Researcher: The target is a poly(ADP-ribose) polymerase from the rotifer Rotaria, possibly just one domain. The site is a strand and the surface beside it, including nearby helices.

Target sequence: MNAEKFLYHGCSDVAALNITQDYFNRSFAGKNGTVYGNGVYFSSMASYSHSYAVPNKHGKRCMFYARVLVGHTTLGDTTMKVCPQNYQTTTDGEHIYVTYHDTQAYRQYLICYK

Starting binder: DEEEEELLSIIEKILEILRRILEEIGLSQAVSSIEVEDYTLRKEGDIIIIDLNAKGFEFEITFFFKDSQ

The two are predicted to dock like this:
């Protein structure tokens, strides 16, 4: 049984365009930090993801609300470049989930705001 | 019809998501008392794009159909 969650991902407008075209692939690993692993970061807290939704020169911010296959999670650390065996995501133990496979997340909503 | 019901459901979810985002970033009072001033909606293939204004907030929302159903 795979757990699925809607989680936020804040990013630049350039990254949002690229994710629209190429999904949440491995090339976006490490863009929002690596403290809990070198993967793609999602959060259940919009306020956290807002800090990564940096405004462009016109003040526009971008945030995804994505469907993420979180599955079994384990605590992440800075040394992880792949998810530990038998786990699908790593976490901070609170609100952050890190994915390591291109198909784990789907960009259901892209929300741009000023 | 069935397409119209789906569109309304998507819009309802979008408004719920926007309310949560604004609430968490400290703008919740503006959302809870504000109705949409104007909006446009267009469907482009497998996506819906909504431009929406609510009391000075500008939103552009894209909903992606095909990979989520």
């Amino acid at each position: 049984m795979n757990a699925e969650k809607f989680l936020y991902h804040g990013c630049s407008d350039v990254a949002a365009l690229n994710i629209t075209q190429d999904y949440f692939n491995r090339s976006f690993a490490g863009k929002n930090g690596t403290v809990y692993g070198n993967g793609v970061y999602f959060s259940s807290m919009a306020s956290y993801s807002h800090s990564y939704a940096v405004p462009n020169k016109h003040g526009k911010r971008c945030m995804f609300y994505a469907r993420v296959l979180v599955g079994h999670t384990t605590l992440g650390d800075t040394t992880m470049k792949v998810c530990p065996q038998n786990y699908q995501t790593t976490t901070d133990g609170e609100h952050i989930y890190v994915t390591y496979h291109d198909t784990q997340a789907y960009r259901q909503y892209l929300i741009c705001y000023k | 019809d069935e397409e119209e019901e789906e569109l309304l459901s998507i819009i309802e979810k979008i408004l719920e998501i926007l309310r949560r985002i604004l609430e968490e970033i400290g703008l919740s009072q503006a959302v809870s008392s504000i109705e949409v001033e104007d909006y446009t909606l267009r469907k482009e293939g497998d996506i819906i794009i909504i431009d929406l204004n609510a009391k000075g907030f500008e939103f552009e929302i894209t909903f992606f159909f095909k990979d989520s159903q």

Modeller: All structures and outcomes here are computed, with each design judged at its predicted interface. The binder's third strand pairs with the target strand running from Gln108 to Lys114, while its first helix covers target Tyr8, Tyr65, Tyr109 and Ile111. Each mutant is built on, and compared with, the best design so far, the incumbent.

Researcher: What does I61W do? Binder Ile61, in the pairing strand, packs against target Ile111.

Modeller: The mutant is predicted to bind worse. Trp61 meets target Cys112 instead, and binder Glu58 loses its backbone hydrogen bond to target Lys114. The indole is probably too bulky here.

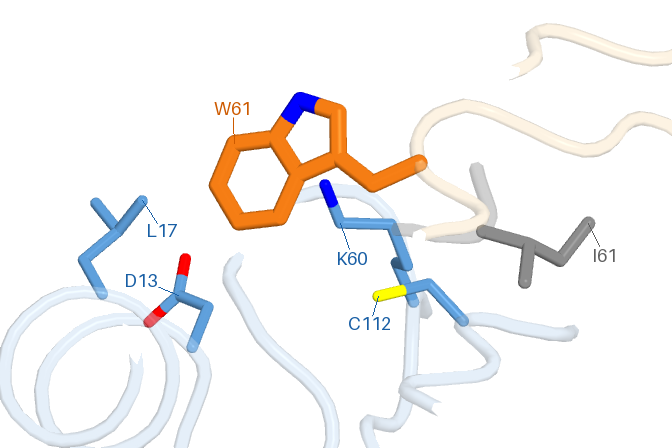
I61W near target Cys112, with the old binder overlaid on the new pose; the old side chain is gray, the new one orange and target residues blue. Each close-up shows one of several predicted models, with close polar atoms joined by dashes; a bond that most other predictions lack is treated as absent in the text.

Researcher: And I21Y? Ile21, in the first helix, rests on target Tyr8, Met63 and Ile111.

Modeller: It ranks about level. Tyr21 leaves Ile111 but hydrogen-bonds to target His50 and Tyr113, while binder Glu24 loses its bond to target Ser47. Gains and losses may cancel.

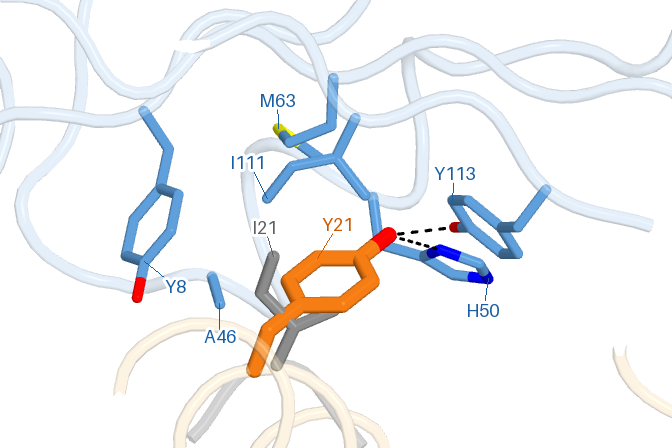
I21Y among target Tyr8, His50, Met63, Ile111 and Tyr113.

Researcher: Take L18F, R20K, E58Q and I61E together. On the target, Leu18 grazes Ile111, Arg20 hydrogen-bonds to Tyr65, Glu58 salt-bridges Lys114, and Ile61 covers Ile111.

Modeller: This ranks lower, with a different pose. Phe18 reaches target Tyr113, but Lys20 only brushes Tyr8, and Gln58 and Glu61 make no lasting contact. A charge facing hydrophobic Ile111 is a plausible, unisolated culprit.

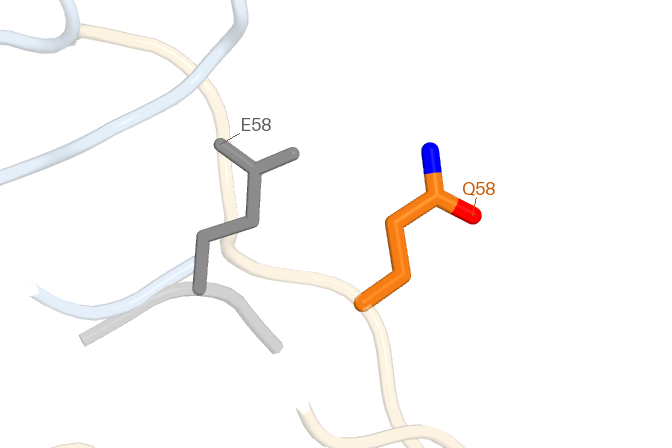
E58Q, with the old binder overlaid on the new pose and no target residue near enough to draw.

Researcher: What about I25S, E60V and D67I? Helix residue Ile25 leans on target His50, Glu60 pairs with Cys112's backbone, and loop residue Asp67 hydrogen-bonds to target Tyr23 and Tyr106.

Modeller: Predicted binding is far worse. Ser25 hydrogen-bonds to His50 and Val60 keeps the pairing, but Ile67 disengages. Losing the loop's polar anchor or Ile25's hydrophobic bulk could be responsible.

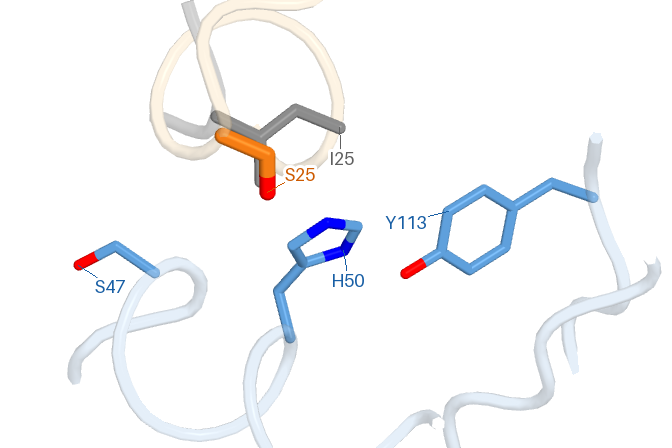
I25S with target Ser47, His50 and Tyr113.

Researcher: How does F64M fare? Binder Phe64 packs on target Thr20, Tyr106 and Arg107, and its backbone bonds to Tyr106 and Gln108.

Modeller: It ranks lower. Met64 touches only target Leu110, and those backbone bonds vanish. A broad ring probably seats this end of the strand better than a flexible chain.

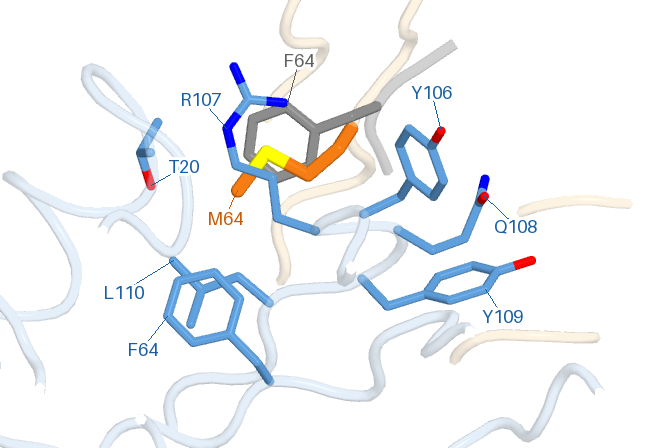
F64M with target Thr20, Tyr106, Arg107 and Leu110.

Researcher: Suppose F64W comes with R20M, F57R and E60K. Phe64, Arg20 and Glu60 have the contacts already described, and Phe57 skims target Lys114.

Modeller: The rank hardly moves. Trp64 spreads across target Thr20, Phe64 and Arg107 through Leu110. Lys60 keeps the pairing and Arg57 bonds to Lys114's backbone, but Met20 and Glu58 lose their polar links. The larger ring may offset those losses.

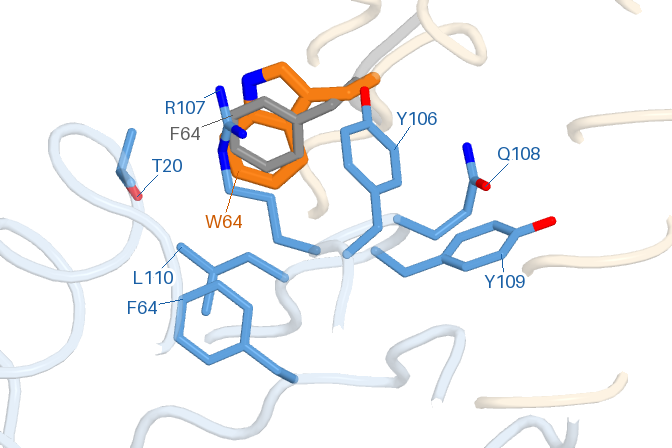
F64W with target Thr20, Phe64 and Tyr106 through Leu110.

Researcher: And L18M, E58D, I61V and F64Y? The old residues touch target Ile111 lightly, Lys114, Ile111 again, and the patch around Thr20, respectively.

Modeller: That mutant is predicted to bind worse. Met18 gains packing, but the shorter Asp58 scarcely reaches Lys114, Val61 bonds to Cys112's backbone, and Tyr64 moves onto target Gln108 and Tyr109. Binder Thr62 loses its backbone bond to target Leu110, suggesting disturbed pairing with no single identifiable cause.

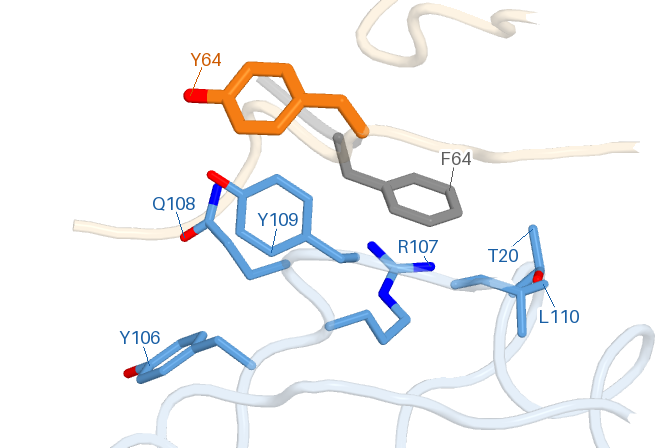
F64Y with target Thr20, Gln108 and Tyr109.

Researcher: What of F63Y alone? Binder Phe63 lies against target Gln108 and Tyr109.

Modeller: It ranks higher and becomes the incumbent. Tyr63 keeps the same partners, and Glu58 even loses its salt bridge, so the contacts don't explain the gain. A hydroxyl may suit this partly polar spot.

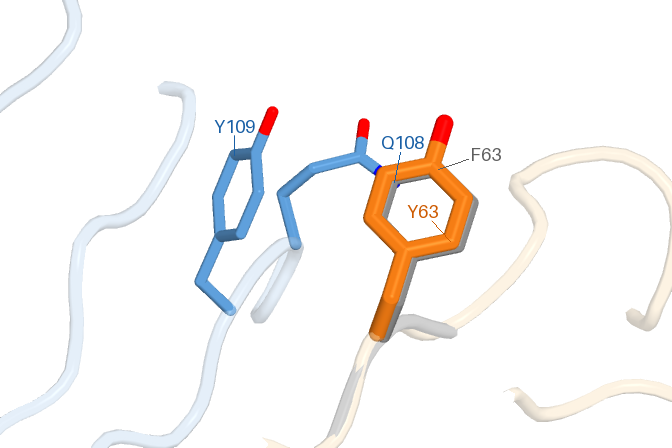
F63Y against target Gln108 and Tyr109.

Researcher: Then K66P? Binder Lys66, in the loop, packs on target Tyr106 near the like-charged Arg67.

Modeller: Predicted binding is essentially unchanged, so the edit isn't kept. Proline removes the repulsion but only grazes the target, and binder Phe64 loses its bond to Tyr106, perhaps cancelling any benefit.

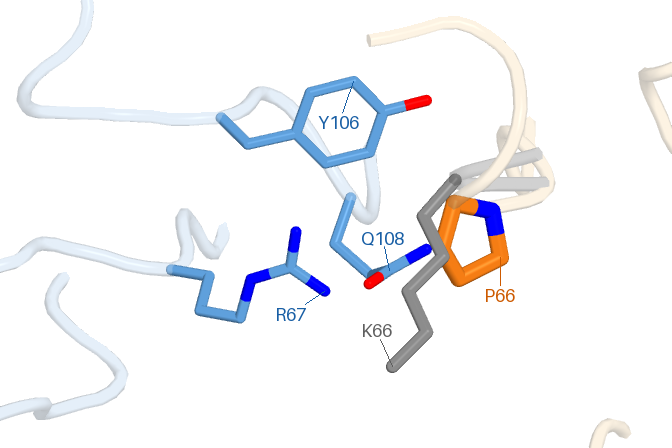
K66P near target Arg67, Tyr106 and Gln108.

Researcher: What about I21M? In this incumbent, Ile21 contacts target Tyr8 and Ile111.

Modeller: It ties, roughly, and the incumbent stays. Met21 also reaches target Met63 and Tyr113, while Glu24 loses its Ser47 bond. This hydrophobic patch seems to accept different shapes.

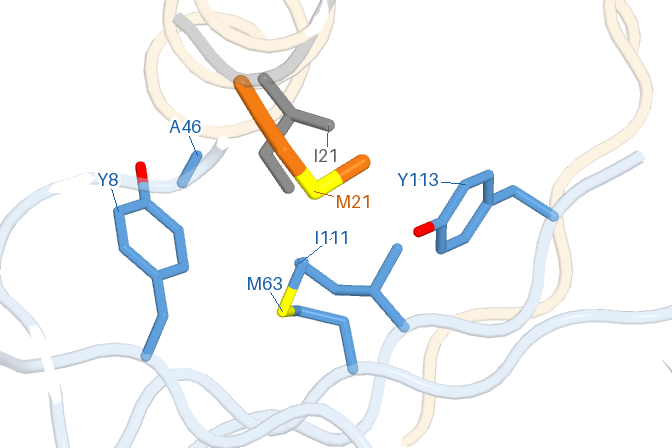
I21M among target Tyr8, Met63, Ile111 and Tyr113.

Researcher: And L18K? Leu18, in the first helix, makes only glancing contact with target Ile111.

Modeller: The mutant ranks lower. Lys18 has no stable target partner, although other binder residues gain packing. A charge beside the hydrophobic interface may be costly, or leucine may support the binder's own fold.

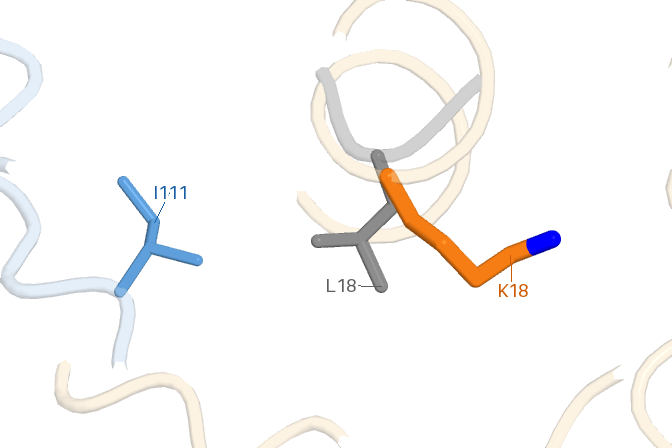
L18K near target Ile111.

Researcher: Consider I21M with I47R, E60R and I61V. Ile21 touches target Tyr8 and Ile111, Ile47 in the second strand has no partner, Glu60 pairs with Cys112, and Ile61 covers Ile111.

Modeller: This is predicted to bind better, and all four edits carry forward. Met21 packs on target Met63, Ile111 and Tyr113, Arg60 and Val61 keep their predecessors' contacts, and Arg47 sits near the like-charged target Arg107. I21M alone was neutral, so the other edits or the combination presumably matter.

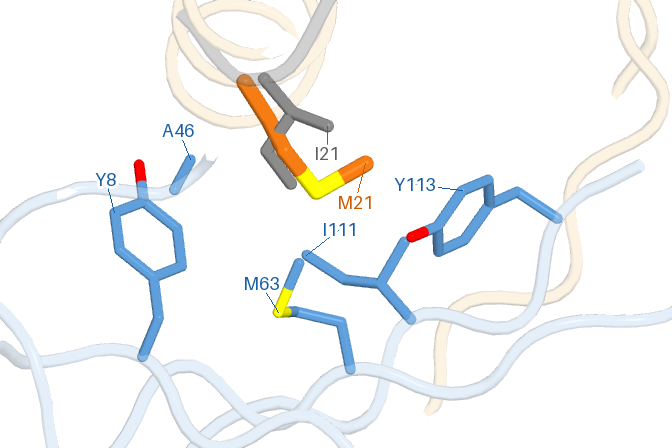
I21M with target Tyr8, Met63, Ile111 and Tyr113.

Researcher: What happens with F57E, E58W and V61I? Phe57 brushes target Lys114, Glu58 pairs with it, and Val61 sits on Ile111.

Modeller: The ranking is much the same, and nothing is kept. Glu57 and Trp58 lose touch with the target, Ile61 stays on Ile111, and binder Ile25 and Leu27 gain target Tyr113. The Lys114 contacts appear replaceable.

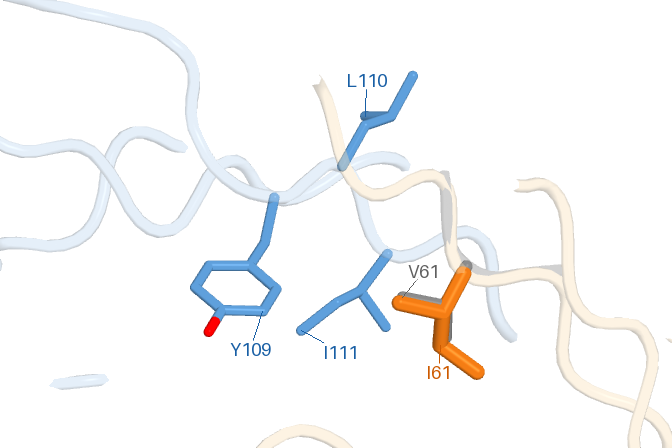
V61I beside target Tyr109, Leu110 and Ile111.

Researcher: And D38P, F57H, F65D and K66P? Loop residue Asp38 has no target contact, Phe57 skims Lys114, Phe65's backbone bonds to Tyr106, and Lys66 lies against target Arg67.

Modeller: It ranks higher, giving a new incumbent. Pro66 packs on target Tyr106 and Gln108, while the other three positions keep their contacts or lack of them. Stiffer loops and a charge better matched to the nearby target arginines might help, though K66P alone made no clear difference.

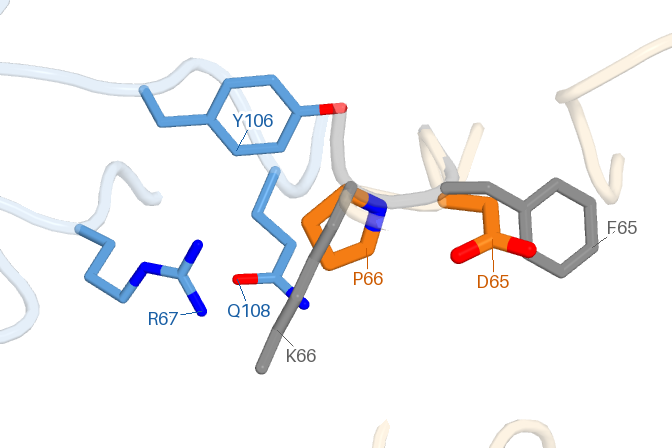
K66P and F65D near target Arg67, Tyr106 and Gln108.

Researcher: How about I17A, E24G and A30V? Helix residue Ile17 packs on target Tyr65 and Tyr109, Glu24 bonds to Ala46's backbone, and Ala30 in the second helix has no target partner.

Modeller: Predicted binding improves, and this mutant takes over. Ala17 keeps Tyr109, binder Arg20 now packs on Tyr65, and Gly24 bonds backbone to backbone with target Ser47. Val30 stays clear, and Asp65 loses its Tyr106 bond. Smaller side chains may let the helix settle closer, but no edit is isolated.

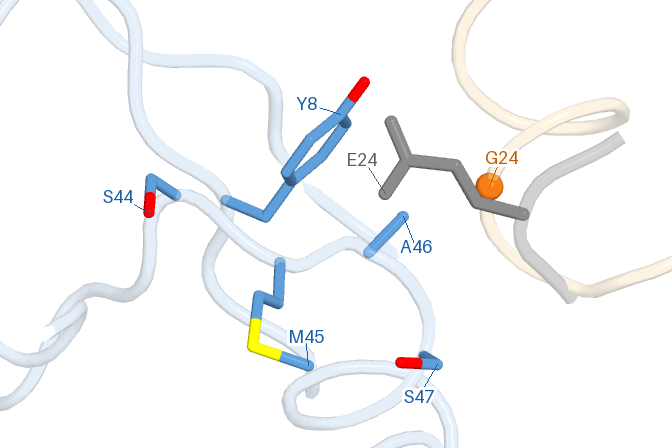
E24G with target Tyr8, Ala46 and Ser47.

Researcher: What of K13L, L18G, M21Y and Y63V? Lys13 and Leu18 graze target Tyr109 and Ile111 respectively, Met21 covers Tyr8, Met63, Ile111 and Tyr113, and Tyr63 lies on Gln108 and Tyr109.

Modeller: The mutant ranks far lower, and its pose shifts. Leu13 and Tyr21 lack stable contacts, Gly18 brushes Tyr109, and Val63 retains only Tyr109. Binder Ile14, Ala17 and Arg20 lose their packing too. Tyrosine at 21 was tolerated earlier, so a helix weakened by glycine or the missing ring at 63 may matter more.

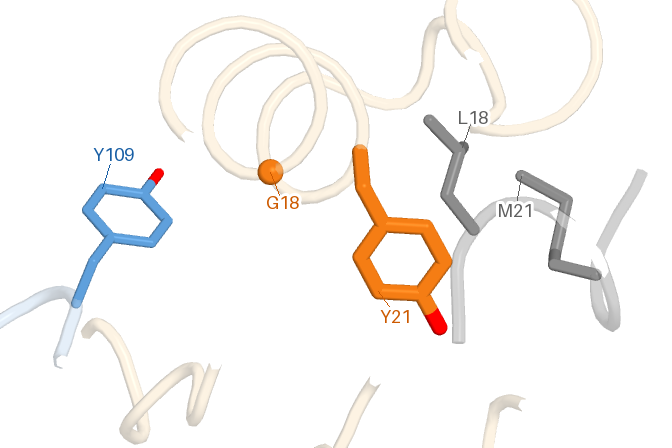
M21Y and L18G near target Tyr109, with the old binder overlaid on the new pose.

Researcher: Which design is best overall?

Modeller: The incumbent carrying I17A, I21M, E24G, A30V, D38P, I47R, F57H, E60R, I61V, F63Y, F65D and K66P. It is predicted to bind far better than the start, with a confidently modelled interface.

Its sequence: DEEEEELLSIIEKILEALRRMLEGIGLSQVVSSIEVEPYTLRKEGDRIIIDLNAKGHEFRVTYFDPDSQ

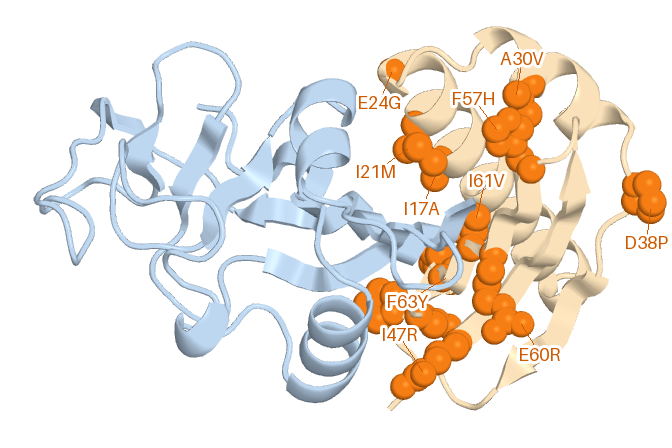
The final complex, with the target pale blue, the binder pale orange and changed side chains as orange spheres.

Researcher: So what does this target want?

Modeller: The predictions favor a binder strand whose backbone at 60, 62 and 64 pairs with target Cys112, Leu110 and Gln108. Position 60 tolerates either charge. They favor valine or isoleucine at 61 over target Ile111, tyrosine at 63 against Gln108 and Tyr109, and phenylalanine, or possibly tryptophan, at 64 by Thr20.

In the helix, they favor hydrophobic residues at binder positions 14, 18, 21 and 25, facing the target surface from Tyr109 to Tyr113 and His50. Small residues at 17 and 24 also look suitable, though only as part of a group.

They disfavor tryptophan at 61, methionine at 64 and lysine at 18. On weaker evidence from combined edits, avoid a charge at 61, glycine at 18, shrinking 25 or 63, and removing binder Asp67's polar side chain.